A tyrosine flanked by aromatic and acidic neighbours distinguishes this helical site on an RNA polymerase sigma-70 factor from Sphingobacteriaceae. The binder is a nanobody of 124 residues, numbered sequentially along its chain. All structures and outcomes here are computed predictions, and no binding has been measured.

Target sequence: MTEYKLYDDQHLVQLMRSDERAFAEIYDRYWDKMLGVAYNRLGNLEEAEECVQDVLYKLWKLREDLDLVSLELRSYLARAIRNQAFNILDRRYRERVKHGNYTPTEDIYLLSPERELIIRELQQQIDDSINALPPQCQLVFKLSRQQGLSNKEIAETLNLSENTVKSHLKKANKDIQGNIKLLTTLVFFYTFL

Starting nanobody: QVQLQESGGGLVQAGGSLRLSCATSTHLRSLFAVAWFRQAPGKEREFVAVLNIMFGTTDYANSVKNRFTISRDNAKNTVYLQMNSLKPEDTAVYYCAARRRRGRTTDPSDYNNWGQGTQVTVSS

The predicted pose of the binder on its target:
Amino acid sequence: MTEYKLYDDQHLVQLMRSDERAFAEIYDRYWDKMLGVAYNRLGNLEEAEECVQDVLYKLWKLREDLDLVSLELRSYLARAIRNQAFNILDRRYRERVKHGNYTPTEDIYLLSPERELIIRELQQQIDDSINALPPQCQLVFKLSRQQGLSNKEIAETLNLSENTVKSHLKKANKDIQGNIKLLTTLVFFYTFL
Amino acid sequence: QVQLQESGGGLVQAGGSLRLSCATSTHLRSLFAVAWFRQAPGKEREFVAVLNIMFGTTDYANSVKNRFTISRDNAKNTVYLQMNSLKPEDTAVYYCAARRRRGRTTDPSDYNNWGQGTQVTVSS
Repeated sequence: MTEYKLYDDQHLVQLMRSDERAFAEIYDRYWDKMLGVAYNRLGNLEEAEECVQDVLYKLWKLREDLDLVSLELRSYLARAIRNQAFNILDRRYRERVKHGNYTPTEDIYLLSPERELIIRELQQQIDDSINALPPQCQLVFKLSRQQGLSNKEIAETLNLSENTVKSHLKKANKDIQGNIKLLTTLVFFYTFL
Repeated sequence: QVQLQESGGGLVQAGGSLRLSCATSTHLRSLFAVAWFRQAPGKEREFVAVLNIMFGTTDYANSVKNRFTISRDNAKNTVYLQMNSLKPEDTAVYYCAARRRRGRTTDPSDYNNWGQGTQVTVSS
């Protein structure tokens, strides 16, 4: 009889592709840890349980596609829990707006360690999007956004026309606007919940 | 709490068929397992069939194997029990139960979400 409780996460991840008992050990090892994280974000036990079960269900269903998940299991589960909790919060927000219960306010943002990790991950996604821009487009965007230069000032600095600068900014903004929207939505949900 | 509502019970002659439904208030994939139990007058609640949502597997009490089939419709968040070749011994109140966390699936004491039950009566 195999004592999977003695196996480390790497062995369990390798085995779970073909052995549901290895997955069952992962499930049991992480359930309470993930529930604590989900509850901290959601403040509702039934939603937190739903969140954890959805993450574990997805891990099992995608187990054969996870050859790339030779990465650390704990980090994968932490990211998955954060993403699923965000989806539940986003759903909660949309339902409140739809029913007219929403009252927006401007508040000082207080970040927990978990929220800080989420914000860092989103900032990294934005940084990756910026770094994927064509080089001149990337430089124009950085001068505009990070140093606050006008289109005229950027044009003079880079020896470009203002129309070329506008074209670069239009492309850059389009390419990264999805990540900016996600960051804004996340901050909004954590402020109003 | 997961809300469960059974339907489809009734009176049927021996050898007949019925299909029970258990509608859930949540997506089925958020549940670990959904099971059917039954209770005849004067007897304890006994296991009939279980659908393990996580692993996609089923299990049946020996007394109903090859006659009963448990299945689901994810779009309707509903679990079914198709009961064929019914016998008078199958007469009972049938209950749907659900659990969110992994564990044993064939013991009534391991479930914390229950429907109100539906009566199945099989006449001679």

That tyrosine, target Y27, meets both CDR2 and CDR3 of the starting binder. In CDR2, M54 and F55 cover a largely aromatic patch that includes target F23, Y57 and W60. Arginines in CDR1 and CDR3 pair with target D28, D32 and D54.

## Candidate 1: S30R and R101G

With S30R and R101G in place, the binder is predicted to fall far short of the starting design. In that design, CDR1 residue S30 rests against target E50, while CDR3 residue R101 lies on target W31 and forms a salt bridge with D32. Glycine can supply neither R101 interaction. The variant cannot be placed reliably, so whether the new arginine reaches E50 is unknown.

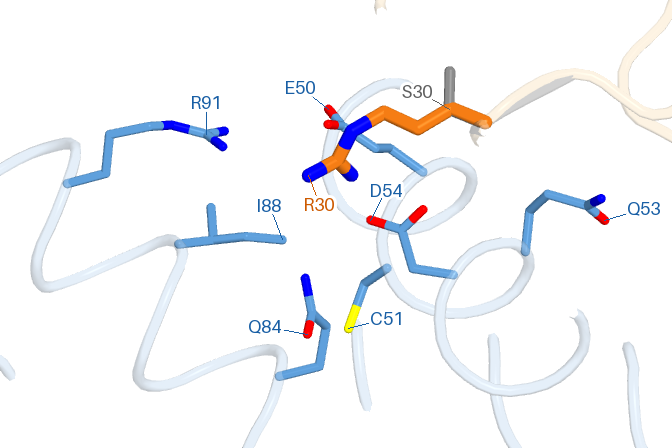
S30R is overlaid on the earlier pose near target E50, Q53 and D54, with the old side chain gray, the new one orange and target residues blue. These views use one predicted model apiece and draw its polar contacts as dashes; the description keeps to bonds found in a majority of the models.

## Candidate 2: S30P and R101S

Predicted binding suffers severely with S30P and R101S, and no dependable pose emerges. Serine is too short and lacks the charge to replace R101 at target W31 and D32, while proline constrains the CDR1 backbone beside E50. Either could be responsible.

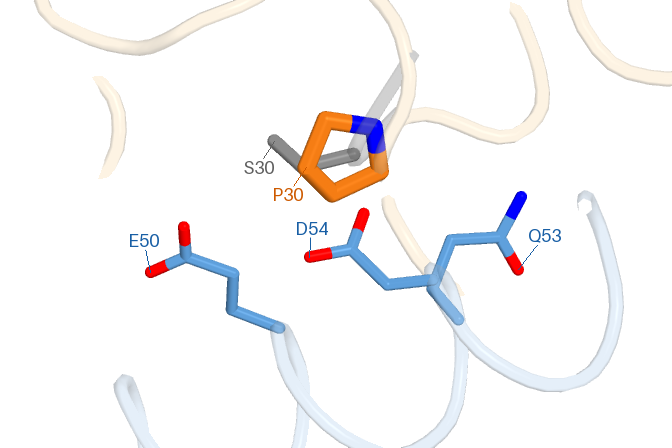
S30P is overlaid on the earlier pose beside target E50, Q53 and D54.

## Candidate 3: F32Q and F55E

The model indicates that F32Q and F55E greatly weaken the interface. In CDR1, F32 only grazes target Y27 and Q53, but F55 sits against E20, F23 and W60. Glutamate would bring negative charge beside E20 and remove a ring from aromatic surroundings. This is a plausible cause, although the variant's position is unresolved.

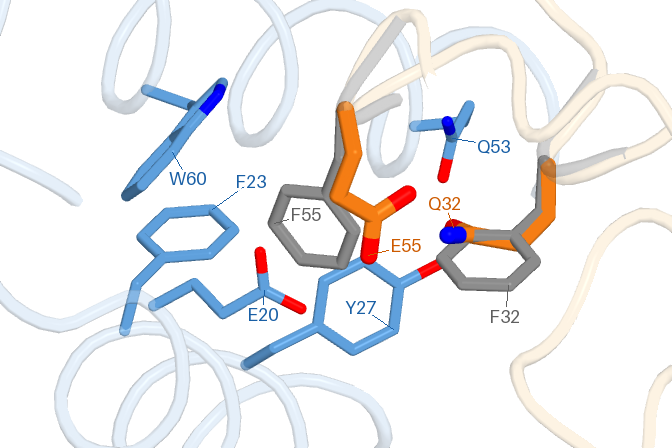
F55E and F32Q are overlaid on the earlier pose among target E20, F23, Y27, Q53 and W60.

## Candidate 4: R101L and R102W

Versus the starting design, the R101L and R102W variant is expected to be much the weaker binder. R102 lies along target A24 and Y27, makes a backbone hydrogen bond to Y27 and pairs with D28. Leucine and tryptophan offer hydrophobic surface, but cannot form the salt bridges to D32 and D28, which may explain why no convincing pose is found.

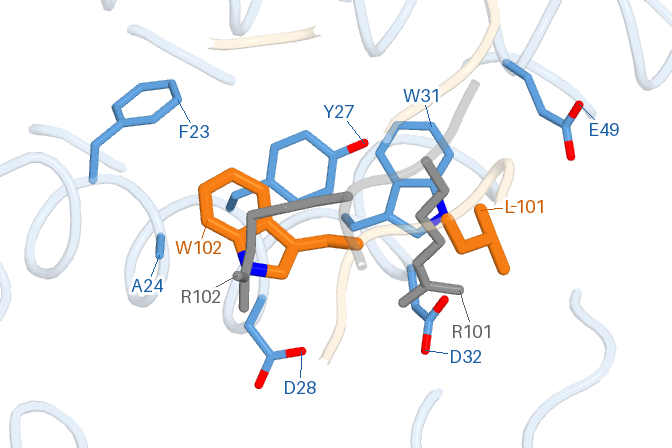
R102W and R101L are shown with target A24, Y27, D28, W31 and D32.

## Candidate 5: L31F and R99L

Judged against the starting design, the L31F and R99L variant has a firmer predicted hold on the target. In CDR1, L31 only brushes target Q53, whereas F31 makes a backbone hydrogen bond to it. Position 99 in CDR3 has no consistent contact before or after.

Elsewhere, binder F32 settles against target Y27 and M54 gains a backbone hydrogen bond to W60, while R100 loses its bond to Y27 and its close contact with E49. The benefit may be indirect, through loop positioning, and cannot be assigned to either substitution. Both are carried forward in the best design so far.

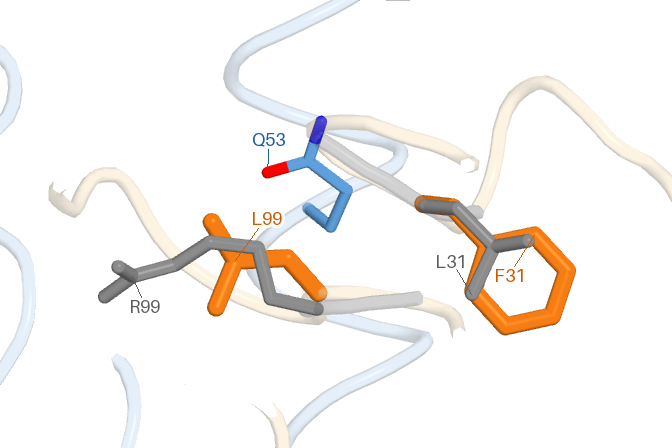
L31F and R99L are shown with target Q53.

## Candidate 6: M54L and R102N

Carrying M54L and R102N, the binder appears in the model to underperform the best design so far by a wide margin. M54 reaches across target F23, Y27, L56, Y57 and W60. Leucine is also hydrophobic, but shorter and branched, and asparagine gives up the charge that pairs R102 with D28. With no trustworthy pose, neither effect can be examined directly.

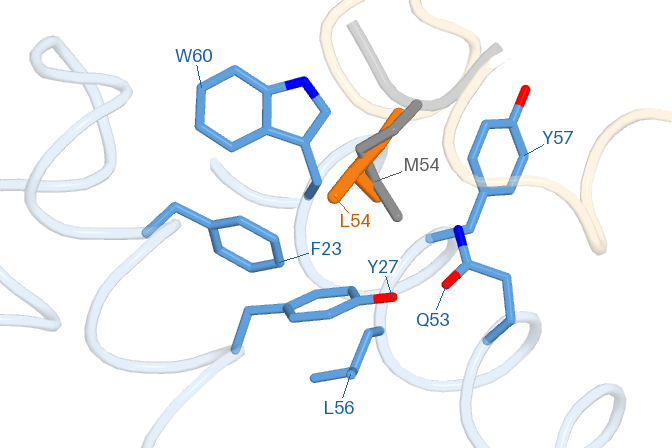
M54L is shown among target F23, Y27, Q53, L56, Y57 and W60.

## Candidate 7: F55M and R100L

Computed binding drops sharply with F55M and R100L. M55 keeps contact with target F23 and W60 and adds a backbone hydrogen bond to W60, but loses E20. L100, like the arginine before it, only skims the target, and no longer approaches E46 or E50. The binder shifts, and its M54 leaves W60 and gains contact with Q53. Altered seating on the aromatic patch may contribute, as may the loss of positive charge near the glutamates.

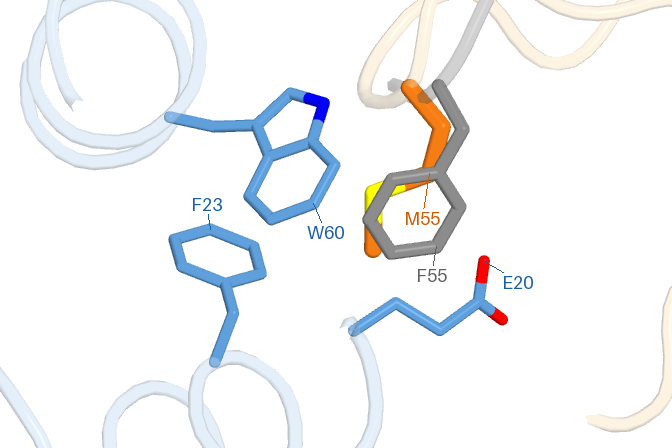
F55M is shown against target E20, F23 and W60.

## Candidate 8: F55M and R102N

According to the model, F55M and R102N leave the interface far weaker, and the binding arrangement becomes uncertain. The binder gives up both the ring beside target F23 and W60 and the arginine that reaches D28. Each substitution has already appeared in an unfavourable pair, but neither is tested alone.

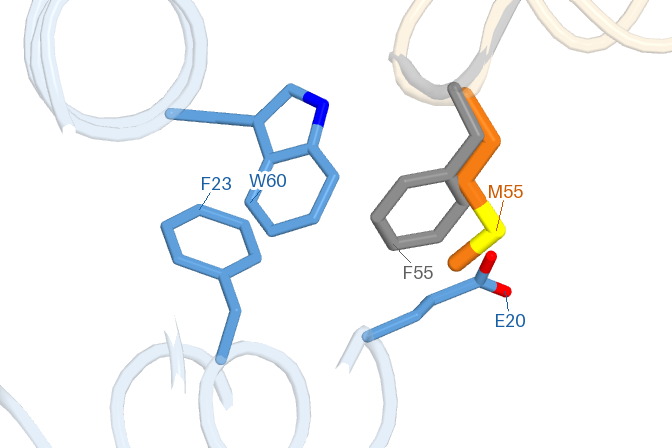
F55M is overlaid on the earlier pose beside target E20, F23 and W60.

## Candidate 9: R29S and R102F

Relative to the best design so far, the R29S and R102F variant is predicted to be a far weaker binder. In CDR1, R29 forms a salt bridge with target D54 and leans on Y57, a span too long for serine. Phenylalanine at 102 might lie against Y27 but cannot pair with D28. Losing charge from both loops may be why no reliable placement results.

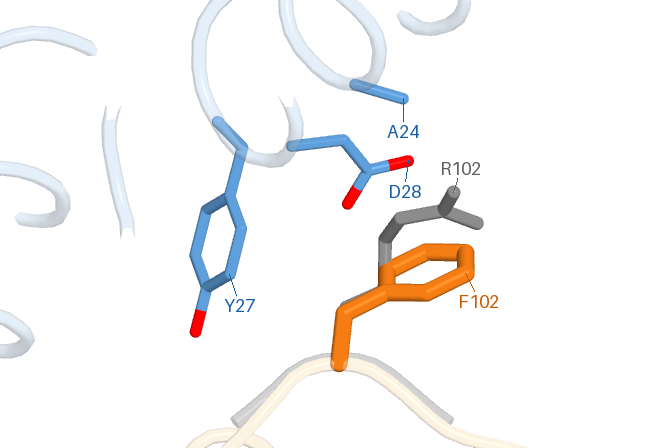
R102F is overlaid on the earlier pose near target A24, Y27 and D28.

## Candidate 10: S30D and F32S

The S30D and F32S variant's modelled grip is much looser than that of the best design so far. Aspartate would set a negative charge against target E50, and serine removes the ring that now rests on Y27. Repulsion and lost packing are both reasonable inferences, though the pose is too uncertain to confirm either.

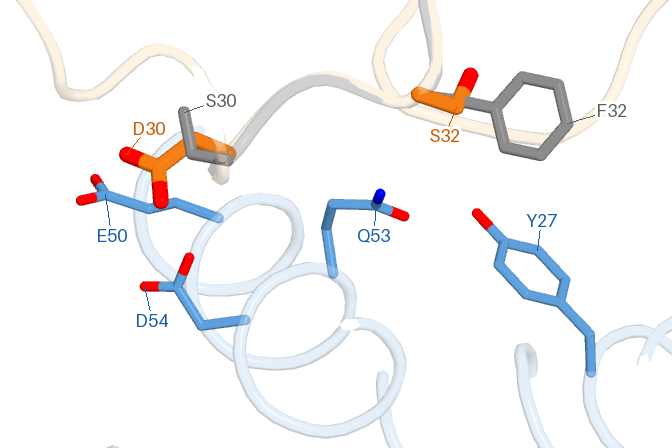
S30D and F32S are overlaid on the earlier pose near target Y27, E50, Q53 and D54.

## Candidate 11: M54F and R104D

With M54F and R104D in place, the binder is predicted to outbind the best design so far by a large margin. F54 retains methionine's contacts with target F23, Y27, L56 and Y57, adds Q53, and gives up W60, including the hydrogen bond. A flat, rigid ring plausibly suits this aromatic patch. Position 104 in CDR3 has no persistent contact as either residue, but its charge reversal could still contribute.

The pose shifts, bringing framework V2 and CDR1 T26 against target E46. Binder R29 trades its contact with Y57 for one with E50, and F31 loses its bond to Q53. Both substitutions are carried forward.

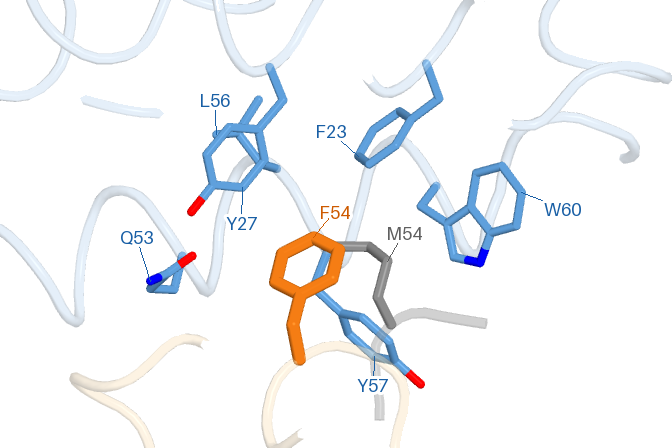
M54F is shown among target F23, Y27, Q53, L56, Y57 and W60.

## Candidate 12: S30I and F54E

Predicted binding deteriorates greatly with S30I and F54E, leaving no credible pose. Glutamate would place a charge where F54 covers target F23, Y27, L56 and Y57, and burying it there is probably costly. Isoleucine also adds nonpolar bulk where the small S30 meets E50.

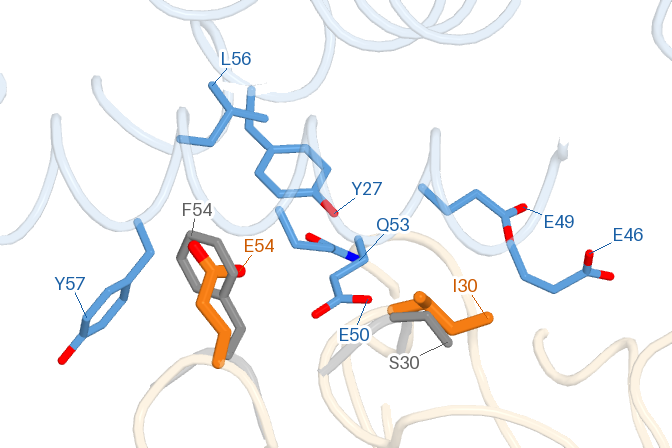
F54E and S30I are overlaid on the earlier pose near target Y27, E50, Q53, L56 and Y57.

## Candidate 13: F55L and R100K

The model suggests that F55L and R100K weaken the interface substantially. L55 keeps none of the ring's steady contacts with target E20, F23 and W60. In the best design so far, R100 forms salt bridges with target E46 and E49. Lysine retains the E49 bridge and a backbone hydrogen bond to Q53, but loses E46. Conserving hydrophobicity and charge thus seems insufficient, perhaps because the broad phenyl and guanidinium groups span more of the surface.

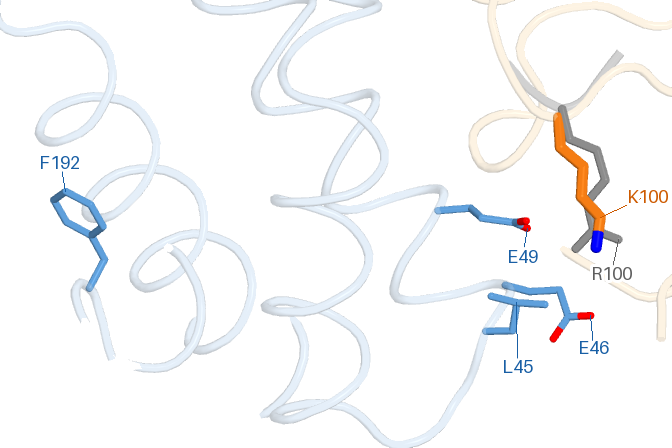
R100K is shown near target L45, E46 and E49.

## Candidate 14: F54M and R102F

Against the best design so far, the F54M and R102F variant is expected to bind far more weakly, and its placement is unclear. Methionine at 54 supported a defined pose in earlier designs, so suspicion falls more on losing R102 and its salt bridge to target D28. Removing the F54 ring from the aromatic patch may add to the cost.

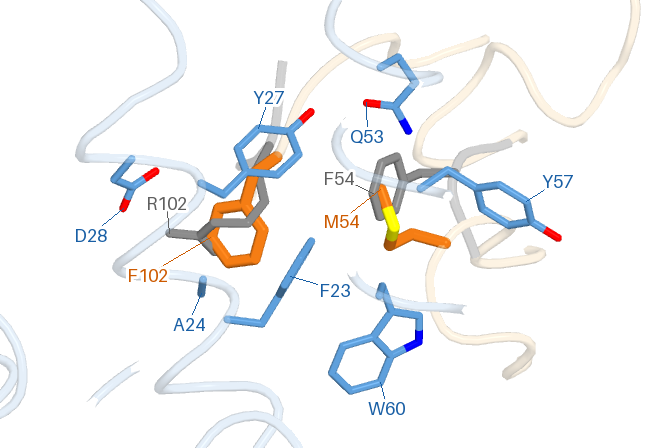
F54M and R102F are overlaid on the earlier pose near target F23, Y27, D28 and Y57.

## Candidate 15: S30Y and F32M

Compared with the best design so far, the S30Y and F32M variant has a much looser computed hold. Tyrosine may crowd the spot where S30 meets target E50, and methionine may not reproduce the fit of F32 against Y27. The model offers no settled pose to distinguish these possibilities.

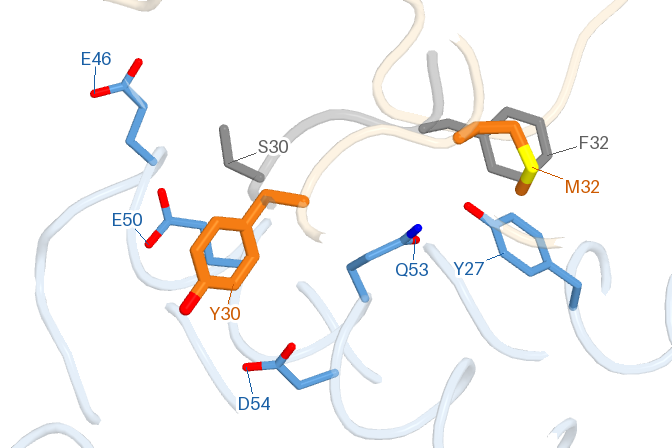
S30Y and F32M are overlaid on the earlier pose near target Y27, E50, Q53 and D54.

## What the predictions favour

The best design overall is candidate 11, which carries L31F, M54F, R99L and R104D. Its predicted binding is far better than that of the starting nanobody, and its modelled interface is moderately confident.

Final nanobody: QVQLQESGGGLVQAGGSLRLSCATSTHLRSFFAVAWFRQAPGKEREFVAVLNIFFGTTDYANSVKNRFTISRDNAKNTVYLQMNSLKPEDTAVYYCAALRRRGDTTDPSDYNNWGQGTQVTVSS

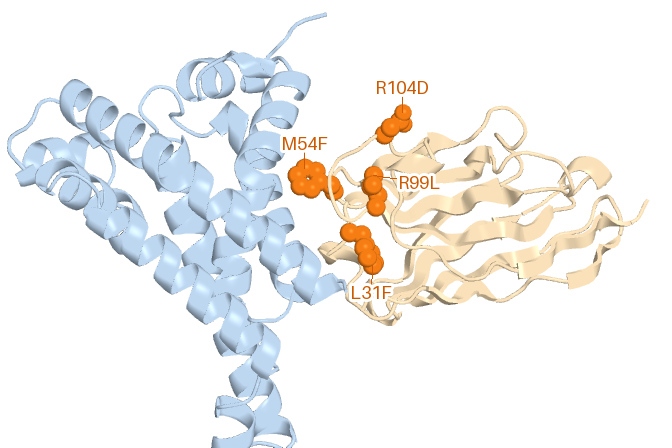
The final complex is shown with the target pale blue, the binder pale orange and side chains that differ from the start as orange spheres.

The predictions favour aromatic side chains on the target's aromatic patch: binder F54 across F23, Y27, L56 and Y57, F55 beside F23 and W60, and F32 against Y27. They also favour arginines facing the surrounding acidic residues, with binder R29 at E50 and D54, R100 at E46 and E49, R101 at D32 and W31, and R102 at D28 and Y27. Serine remains preferred at binder position 30, where it joins H27 against target E50. The arginines at 99 and 104, which make no steady contact, appear replaceable.

The changes to avoid are acidic residues at binder positions 30, 54 or 55, bulk or proline at 30, nonaromatic replacements at 32 or 55, and loss of the contacting arginines, even to lysine at 100. Because every substitution is tested in a pair, these preferences are inferences about individual positions.